The target is the toxin HigB-2 from Aquisphaera.

Target sequence: MSHPPGFRPERLLTFIQVPPFPGQFHRLKLTDEDLRGIEITILDDPRQGVVVAGTHGLRKMRFARRGSNAGKSGAYRIFYLHLEEYGTVFLWAIILKGEAENLSAADREAIGRQVLRARQALERGVE

Starting minibinder sequence: MSKEEEAKKQFEDFLKSEGYPDAKVEVEVEDGYFYLKAIMPDGSIRYLALVNMKTGKVLIVIRGRYLKEE

The two are predicted to dock like this:
């Protein structure tokens, strides 16, 4: 009766970096250990980020590097989109706290269009 | 077999089923978790697993690629 070998994850998410995240991440000199921390933070609770108005679901969360003294407030802001029905997270932007913490209305509208296109592309069979 | 070795073997079996039998698995133990990473022959990391040592709960990260226009 017991069939399948291997282990069965309680949650599994695919993380895809989209510009400008990769360039920002590199410019901030963050490491693979930091990326792992971001991914696991989102995996633990993908809905923890606050939804950014006008973006059709982009979320903003705080992140602190392991071993930093940033306290409760993370030094970084991570903008990400979680598409639950597709098990996918798009990592969209990462910035330091105190820089432009909010997106402009134009930026939110542009991102919202990109989010809708990404959702539509996934609906058409992942091409 | 230790719990660490068991988790590593299970992740290796999972990776084989995903089409990555040649991935090298490294394990770190931290804060009550096993952190497993799958290192591809080219050195990239495509899969990570987080295993709760108390409960055995497994979470998996897949690192996908951004698609570019041709």
């Amino acid at each position: 009766m017991s069939h399948p070998p291997g282990f069965r994850p309680e949650r599994l998410l695919t993380f895809i970096q989209v510009p400008p995240f990769p360039g920002q991440f590199h410019r901030l000199k963050l490491t693979d250990e930091d990326l792992r921390g971001i991914e696991i933070t989102i995996l633990d609770d993908p809905r923890q980020g606050v939804v950014v108005a006008g973006t059709h679901g982009l979320r903003k969360m705080r992140f602190a590097r392991r071993g930093s003294n940033a306290g409760k407030s993370g030094a970084y802001r991570i903008f990400y989109l979680h598409l639950e029905e597709y098990g996918t997270v798009f990592l969209w932007a990462i910035i330091l706290k105190g820089e432009a913490e909010n997106l402009s209305a134009a930026d939110r509208e542009a991102i919202g269009r990109q989010v809708l296109r990404a959702r539509q592309a996934l609906e058409r069979g992942v091409e | 077999m230790s719990k660490e070795e068991e988790a590593k073997k299970q992740f290796e079996d999972f990776l084989k089923s995903e089409g990555y039998p040649d991935a090298k698995v490294e394990v770190e133990v931290e804060d009550g978790y096993f952190y497993l990473k799958a290192i591809m022959p080219d050195g990239s990391i495509r899969y990570l697993a987080l295993v709760n040592m108390k409960t055995g709960k497994v979470l998996i990260v897949i690192r996908g690629r951004y698609l570019k226009e041709e």

All structures and binding outcomes here are computed predictions, not measurements.

## Design 1: L59D and V61E

On binder strand 4, L59 rests against target R11, and V61 against target F15, E39 and L43. Making both acidic is predicted to destabilize the complex greatly, so the starting design remains the incumbent, the best so far. No reliable pose emerges. A carboxylate probably sits poorly among hydrophobic side chains and beside target E39.

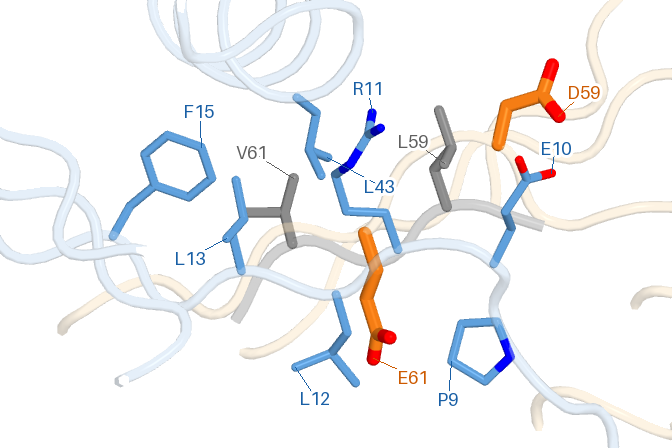
V61E and L59D laid onto the earlier pose near target R11, F15 and L43, with old side chains gray, new ones orange and target residues blue. Here and below, any dashes link polar atoms that lie close in one sampled model; some don't hold up in repeat predictions, and the text doesn't count them.

## Design 2: F14V and E28D

Binder F14, on helix 1, touches target F7, while binder E28 forms a salt bridge with target R36. Shrinking both is predicted to destabilize the complex. D28 keeps the bridge and V14 meets target H3, P4 and F7, but valine may be a poor substitute for an aromatic ring.

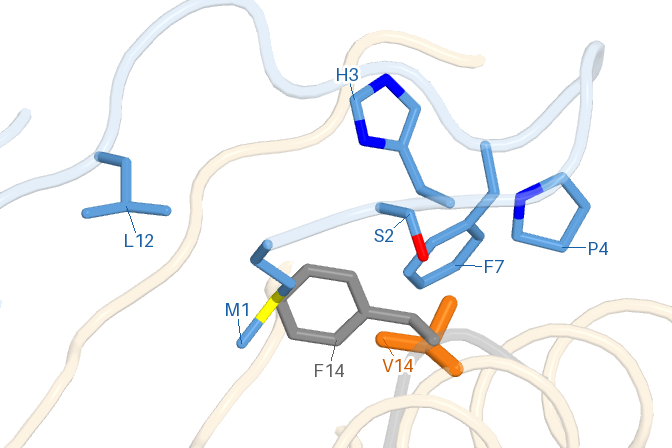
F14V near target H3, P4 and F7.

## Design 3: R63K and R65Q

Binder R63 bridges to target D32 and E39 and leans on L35; binder R65 grazes target I16. The prediction is a destabilized complex. Q65 still grazes I16, but K63 holds only E39, suggesting that arginine's broad charged group spans the acidic pair better.

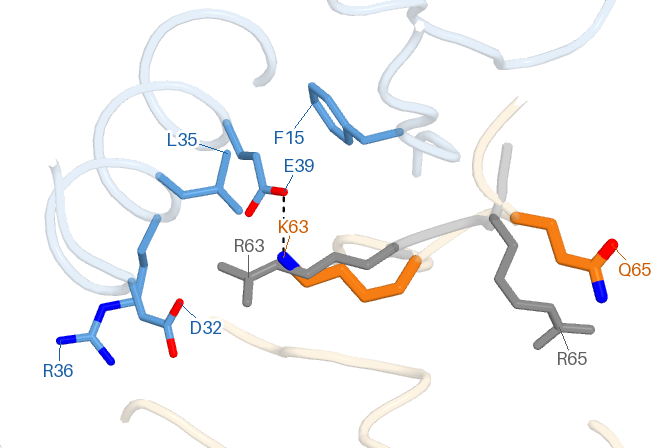
R63K and R65Q with target D32, L35 and E39.

## Design 4: Q10F and F14M

Binder Q10 and F14 both lie against target F7. These replacements are predicted to destabilize the complex severely. Without a trustworthy pose, contacts cannot explain why, although position 14 has again lost its ring.

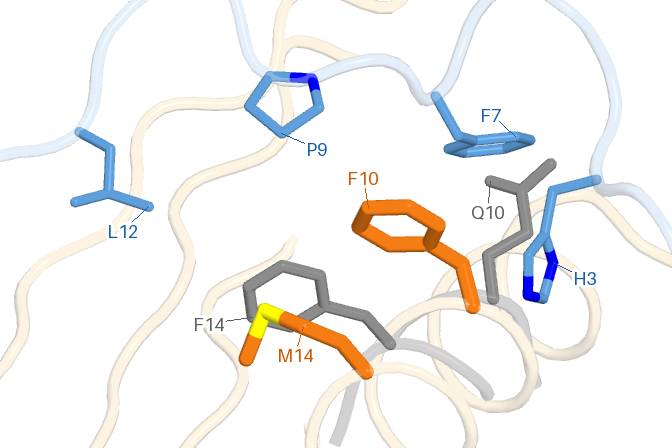
Q10F and F14M around target F7.

## Design 5: I60L and R63A

Binder I60 touches target P9 and L12 and makes backbone hydrogen bonds with R11 and L13; binder R63 holds the target's acidic pair. Strong destabilization is predicted, and the binder cannot be placed reliably. Alanine cannot form salt bridges, though the leucine may also contribute.

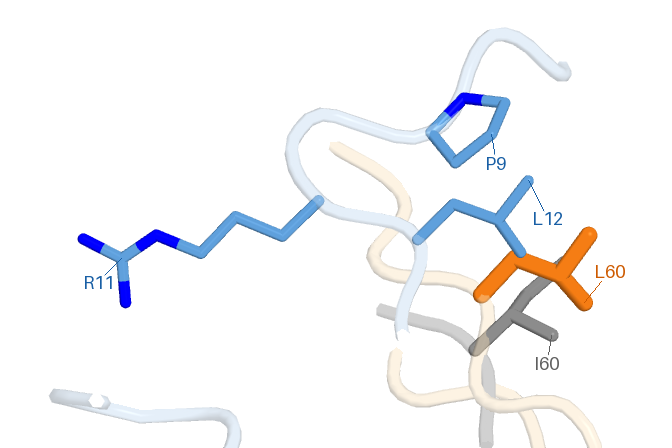
I60L beside target P9, R11 and L12.

## Design 6: L48K and I60L

Binder L48, on strand 3, skims target R36 and E39, while binder I60 lies along the target strand. This pair is predicted to destabilize the complex sharply, leaving the pose uncertain. Sharing I60L with design 5 suggests that beta-branched isoleucine suits this strand better, but that replacement is never tested alone.

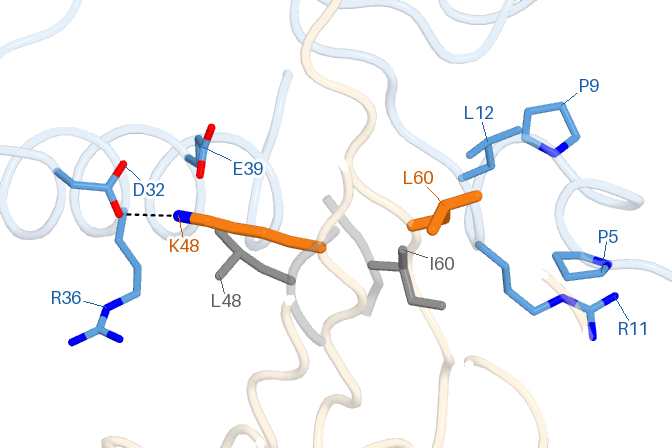
I60L and L48K with target P9, L12, R36 and E39.

## Design 7: Q10R and E30D

Binder Q10 contacts target F7, and binder E30 pairs with target R66. Predicted stability is essentially unchanged, and the incumbent stays. Both contacts survive, and R10 adds a hydrogen bond to the target G6 backbone. Losing the bridge from binder K57 to target E10 may offset that gain.

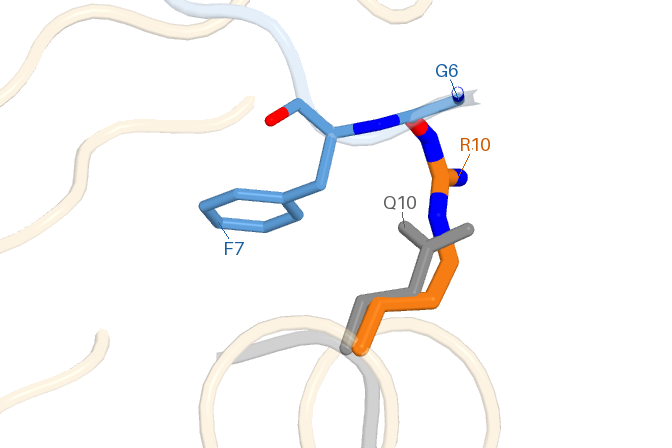
Q10R beside target G6 and F7.

## Design 8: L59K and G64R

Binder L59 rests on target R11, and binder G64 shares a backbone hydrogen bond with target F15. Together the replacements are predicted to stabilize the complex, and both carry forward in a new incumbent.

K59 makes backbone bonds with target E10 and R11. R64 takes over the contacts with target D32, L35 and E39, while binder R63 now pairs with target L13 and F15. Strand 4 thus appears to slide by one residue. Because side chains alternate sides along a strand, this changes what each faces, and the gain may belong to the whole rearrangement.

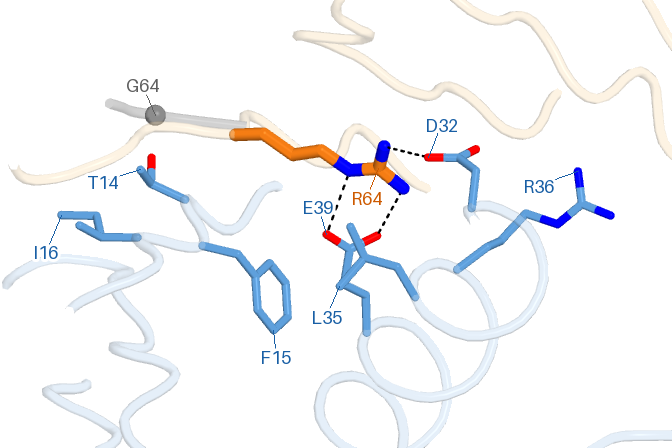
G64R with target F15, D32, L35 and E39.

## Design 9: S17V and E28L

Binder S17 touches target P4, and binder E28 bridges to target R36. The complex is predicted to be about as stable as the incumbent's, so neither replacement is kept. In a shifted pose, V17 brushes the target's N-terminus and L28 has no lasting partner. New packing elsewhere on target F7 and I40 may compensate.

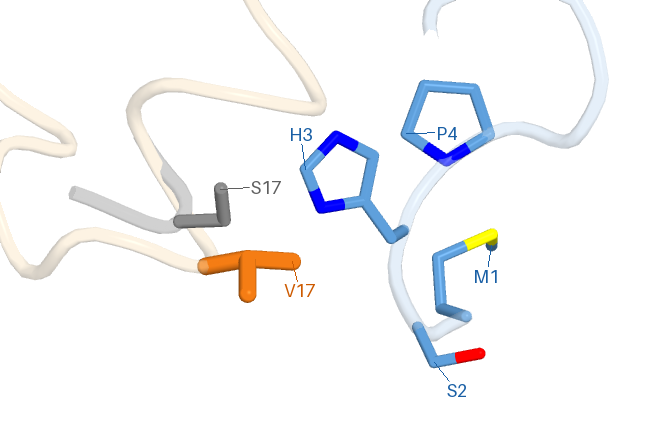
S17V near target M1, S2, H3 and P4.

## Design 10: F11A and R63N

Binder F11 presses on target F7; binder R63 pairs with the target strand and hydrogen-bonds to T14. The modelled result is a heavily destabilized complex with no dependable pose. Alanine removes aromatic surface and asparagine is a poor strand former, so either could be responsible.

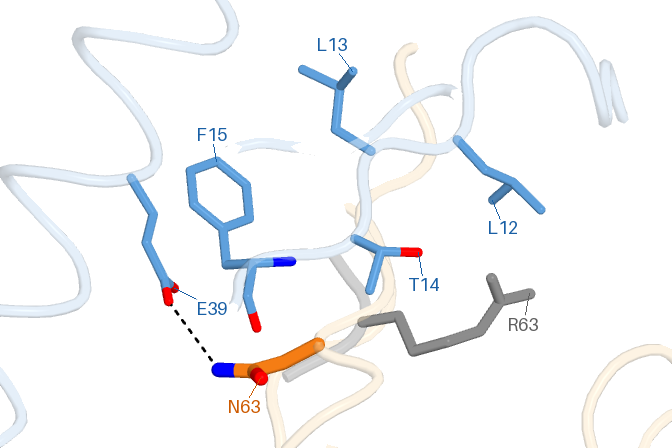
R63N near target L13, T14 and F15.

## Design 11: R64W and R65V

Binder R64 bridges to target D32 and E39, and binder R65 makes backbone bonds with target F15 and Q17. Predicted stability hardly moves, and the incumbent stands. The pose shifts: W64 assumes those backbone bonds and covers target I16, while V65 touches Q17. Other contacts can apparently make up for the salt bridges.

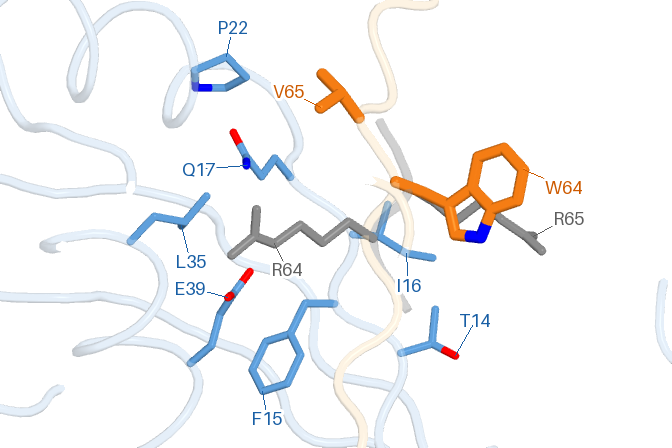
R64W and R65V near target F15, I16 and Q17.

## Design 12: K59D and R63L

Binder K59 bonds through its backbone to target E10 and R11, as binder R63 does to target L13 and F15. The replacements are predicted to destabilize the complex markedly. D59 keeps only the R11 bond; L63 stays paired but loses the hydrogen bond to target T14. Removing positive charge near an acidic surface may add to the cost.

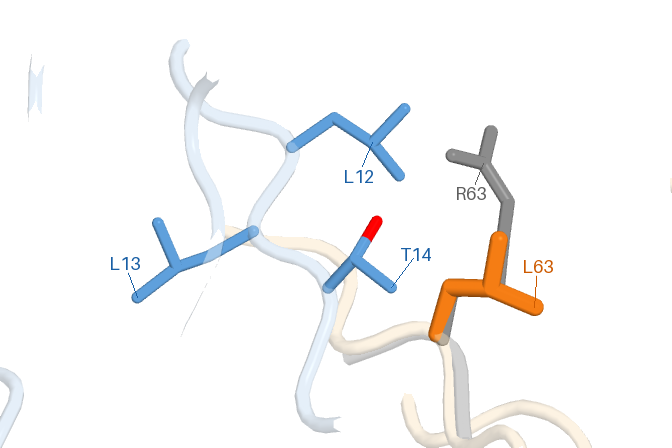
R63L beside target L12, L13 and T14.

## Design 13: A49I and K59R

Binder A49 only just reaches target F7, while binder K59 pairs with target E10 and R11. Here the prediction is destabilization. I49 packs against F7 and R59 finds target D44, but position 59 gives up its backbone bonds and binder R63 its hydrogen bond to target T14. Those losses may outweigh the gains.

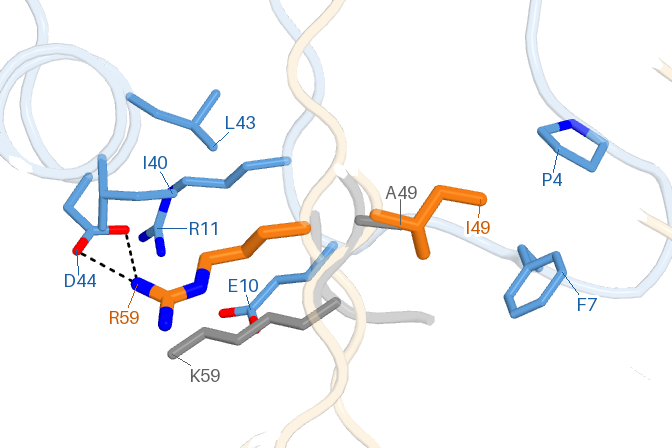
K59R and A49I with target F7, E10, R11 and D44.

## Design 14: L50F and R64P

Binder L50 lightly touches target I40, and binder R64 engages target D32, L35 and E39. This design is predicted to destabilize the complex. In an altered pose, F50 covers target I40 and L43, and P64 meets T14 and I16. Proline offers neither charge nor a backbone NH, and binder K37 now approaches target R36, a possible repulsion.

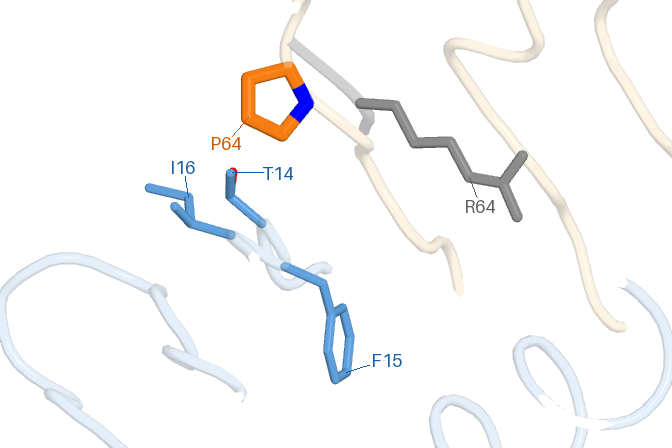
R64P near target T14, F15 and I16, with the old binder laid onto the new pose.

## Design 15: L48P and K59A

Binder L48 now lies against target R36, and binder K59 pairs with target E10 and R11. A large destabilization is predicted. The binder moves, P48 loses steady contact, A59 merely skims the target, and binder V58 releases target P9 and E10. Proline plausibly disturbs strand 3.

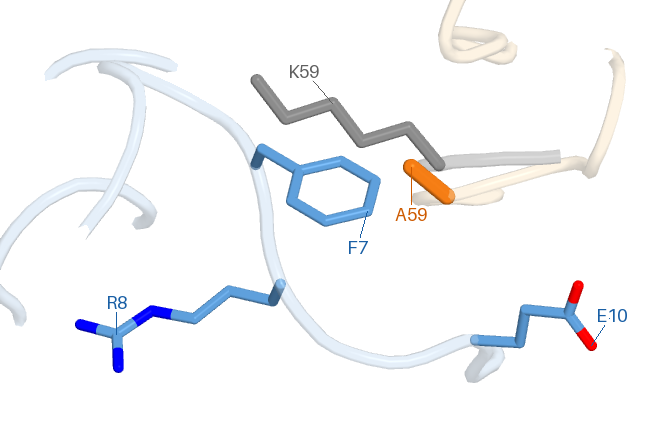
K59A near target F7, R8 and E10.

## Design 16: Q10I and F14S

Binder Q10 and F14 contact target F7, with F14 also reaching target H3. The pair is predicted to destabilize the complex substantially. Both new residues still touch F7, and S14 hydrogen-bonds to the target P5 backbone. That bond probably cannot repay the loss of a large aromatic surface.

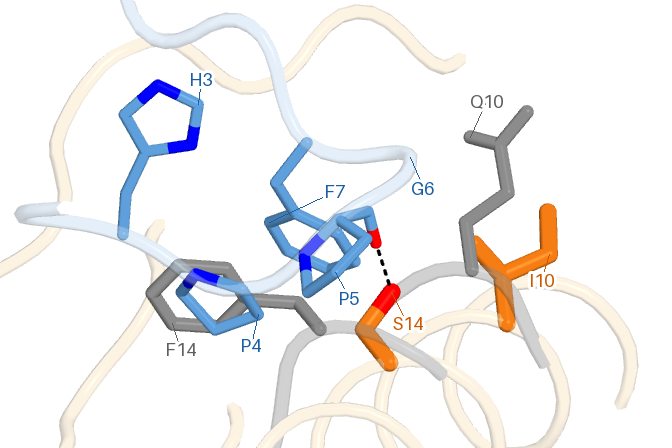
F14S and Q10I near target P4, P5 and F7.

## Design 17: A49V and R63V

Binder A49 grazes target F7, while binder R63 engages target L13, T14 and F15. The complex is predicted to be greatly destabilized. V49 gains packing on F7, but V63 scarcely reaches the target strand. Since valine usually suits strands, the loss may reflect arginine's missing reach or crowding at position 49.

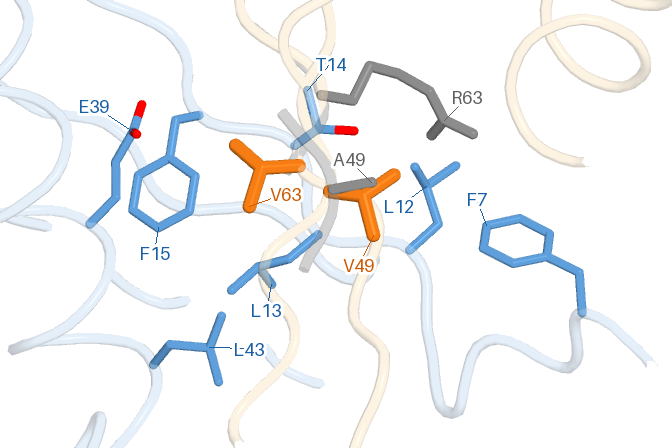
R63V and A49V with target F7, L13, T14 and F15.

## Design 18: F14Y and E30R

Binder F14 touches target H3 and F7, and binder E30 bridges to target R66. These replacements are predicted to stabilize the complex, and both enter the incumbent.

Y14 keeps a ring against target F7, which binder A49 and V51 now also contact. R30 bridges to target E33, although it sits near the like charges of target R36 and R66. Either the new bridge or the fuller packing could explain the gain.

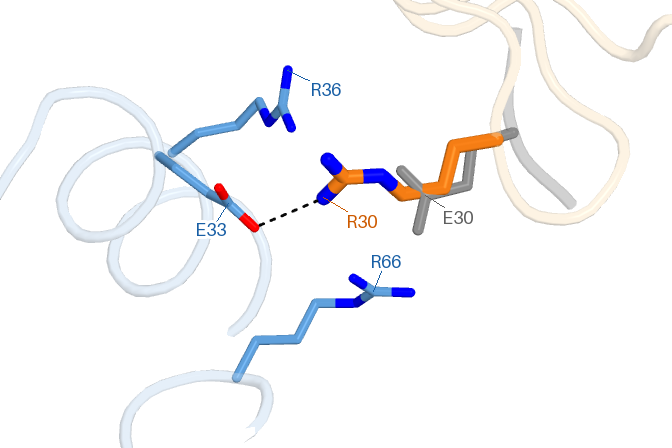
E30R among target E33, R36 and R66.

## Design 19: K57R and R65E

Binder K57 has no persistent target contact; binder R65 touches target T14 and bonds to the F15 backbone. Predicted stability stays level, and the incumbent is retained. R57 remains unengaged, while E65 keeps both contacts and adds target I16. Charge reversal is probably tolerated because backbone pairing needs no particular charge.

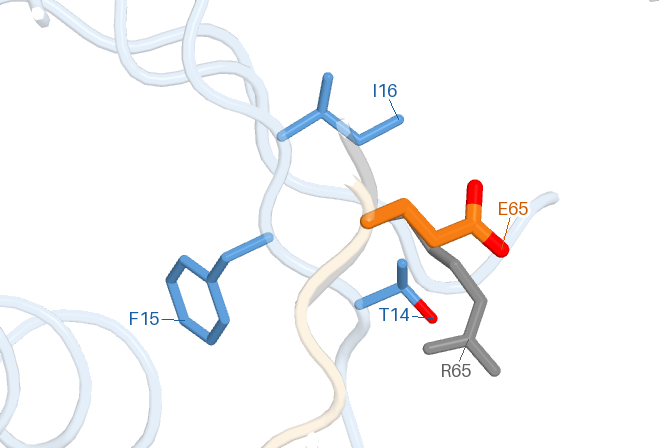
R65E beside target T14, F15 and I16.

## What the predictions favor

The best overall is design 18, carrying F14Y, E30R, L59K and G64R. Its complex is predicted to be far more stable than the starting one.

Final sequence: MSKEEEAKKQFEDYLKSEGYPDAKVEVEVRDGYFYLKAIMPDGSIRYLALVNMKTGKVKIVIRRRYLKEE

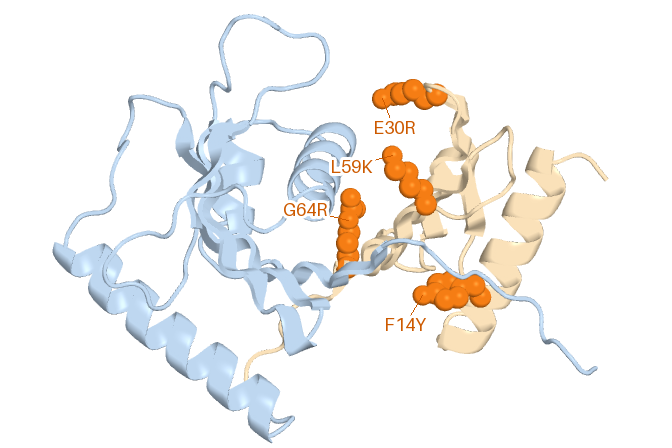
The final complex, with the target pale blue, the binder pale orange and the side chains of F14Y, E30R, L59K and G64R as orange spheres.

The predictions favor a binder strand that pairs with the target backbone from E10 to F15, through binder V58, K59, V61, R63 and R65. Between these, hydrophobic I60 and I62 cover target L43 and F15. Binder position 63 appears to prefer arginine, since every design replacing it fares worse, though always alongside a second replacement.

Target F7 favors a hydrophobic enclosure, including binder F11 and an aromatic ring at position 14. The target helix suits positive side chains near its acids, with binder R64 at target D32 and E39 and binder R30 at target E33, although a design with tryptophan at 64 does about as well as its arginine counterpart. Binder position 65 is comparatively tolerant.

The paired replacements argue against acids at binder positions 59 and 61, small side chains at 11 and 14, proline in the interface strands, and gaining side-chain contacts at the expense of backbone pairing.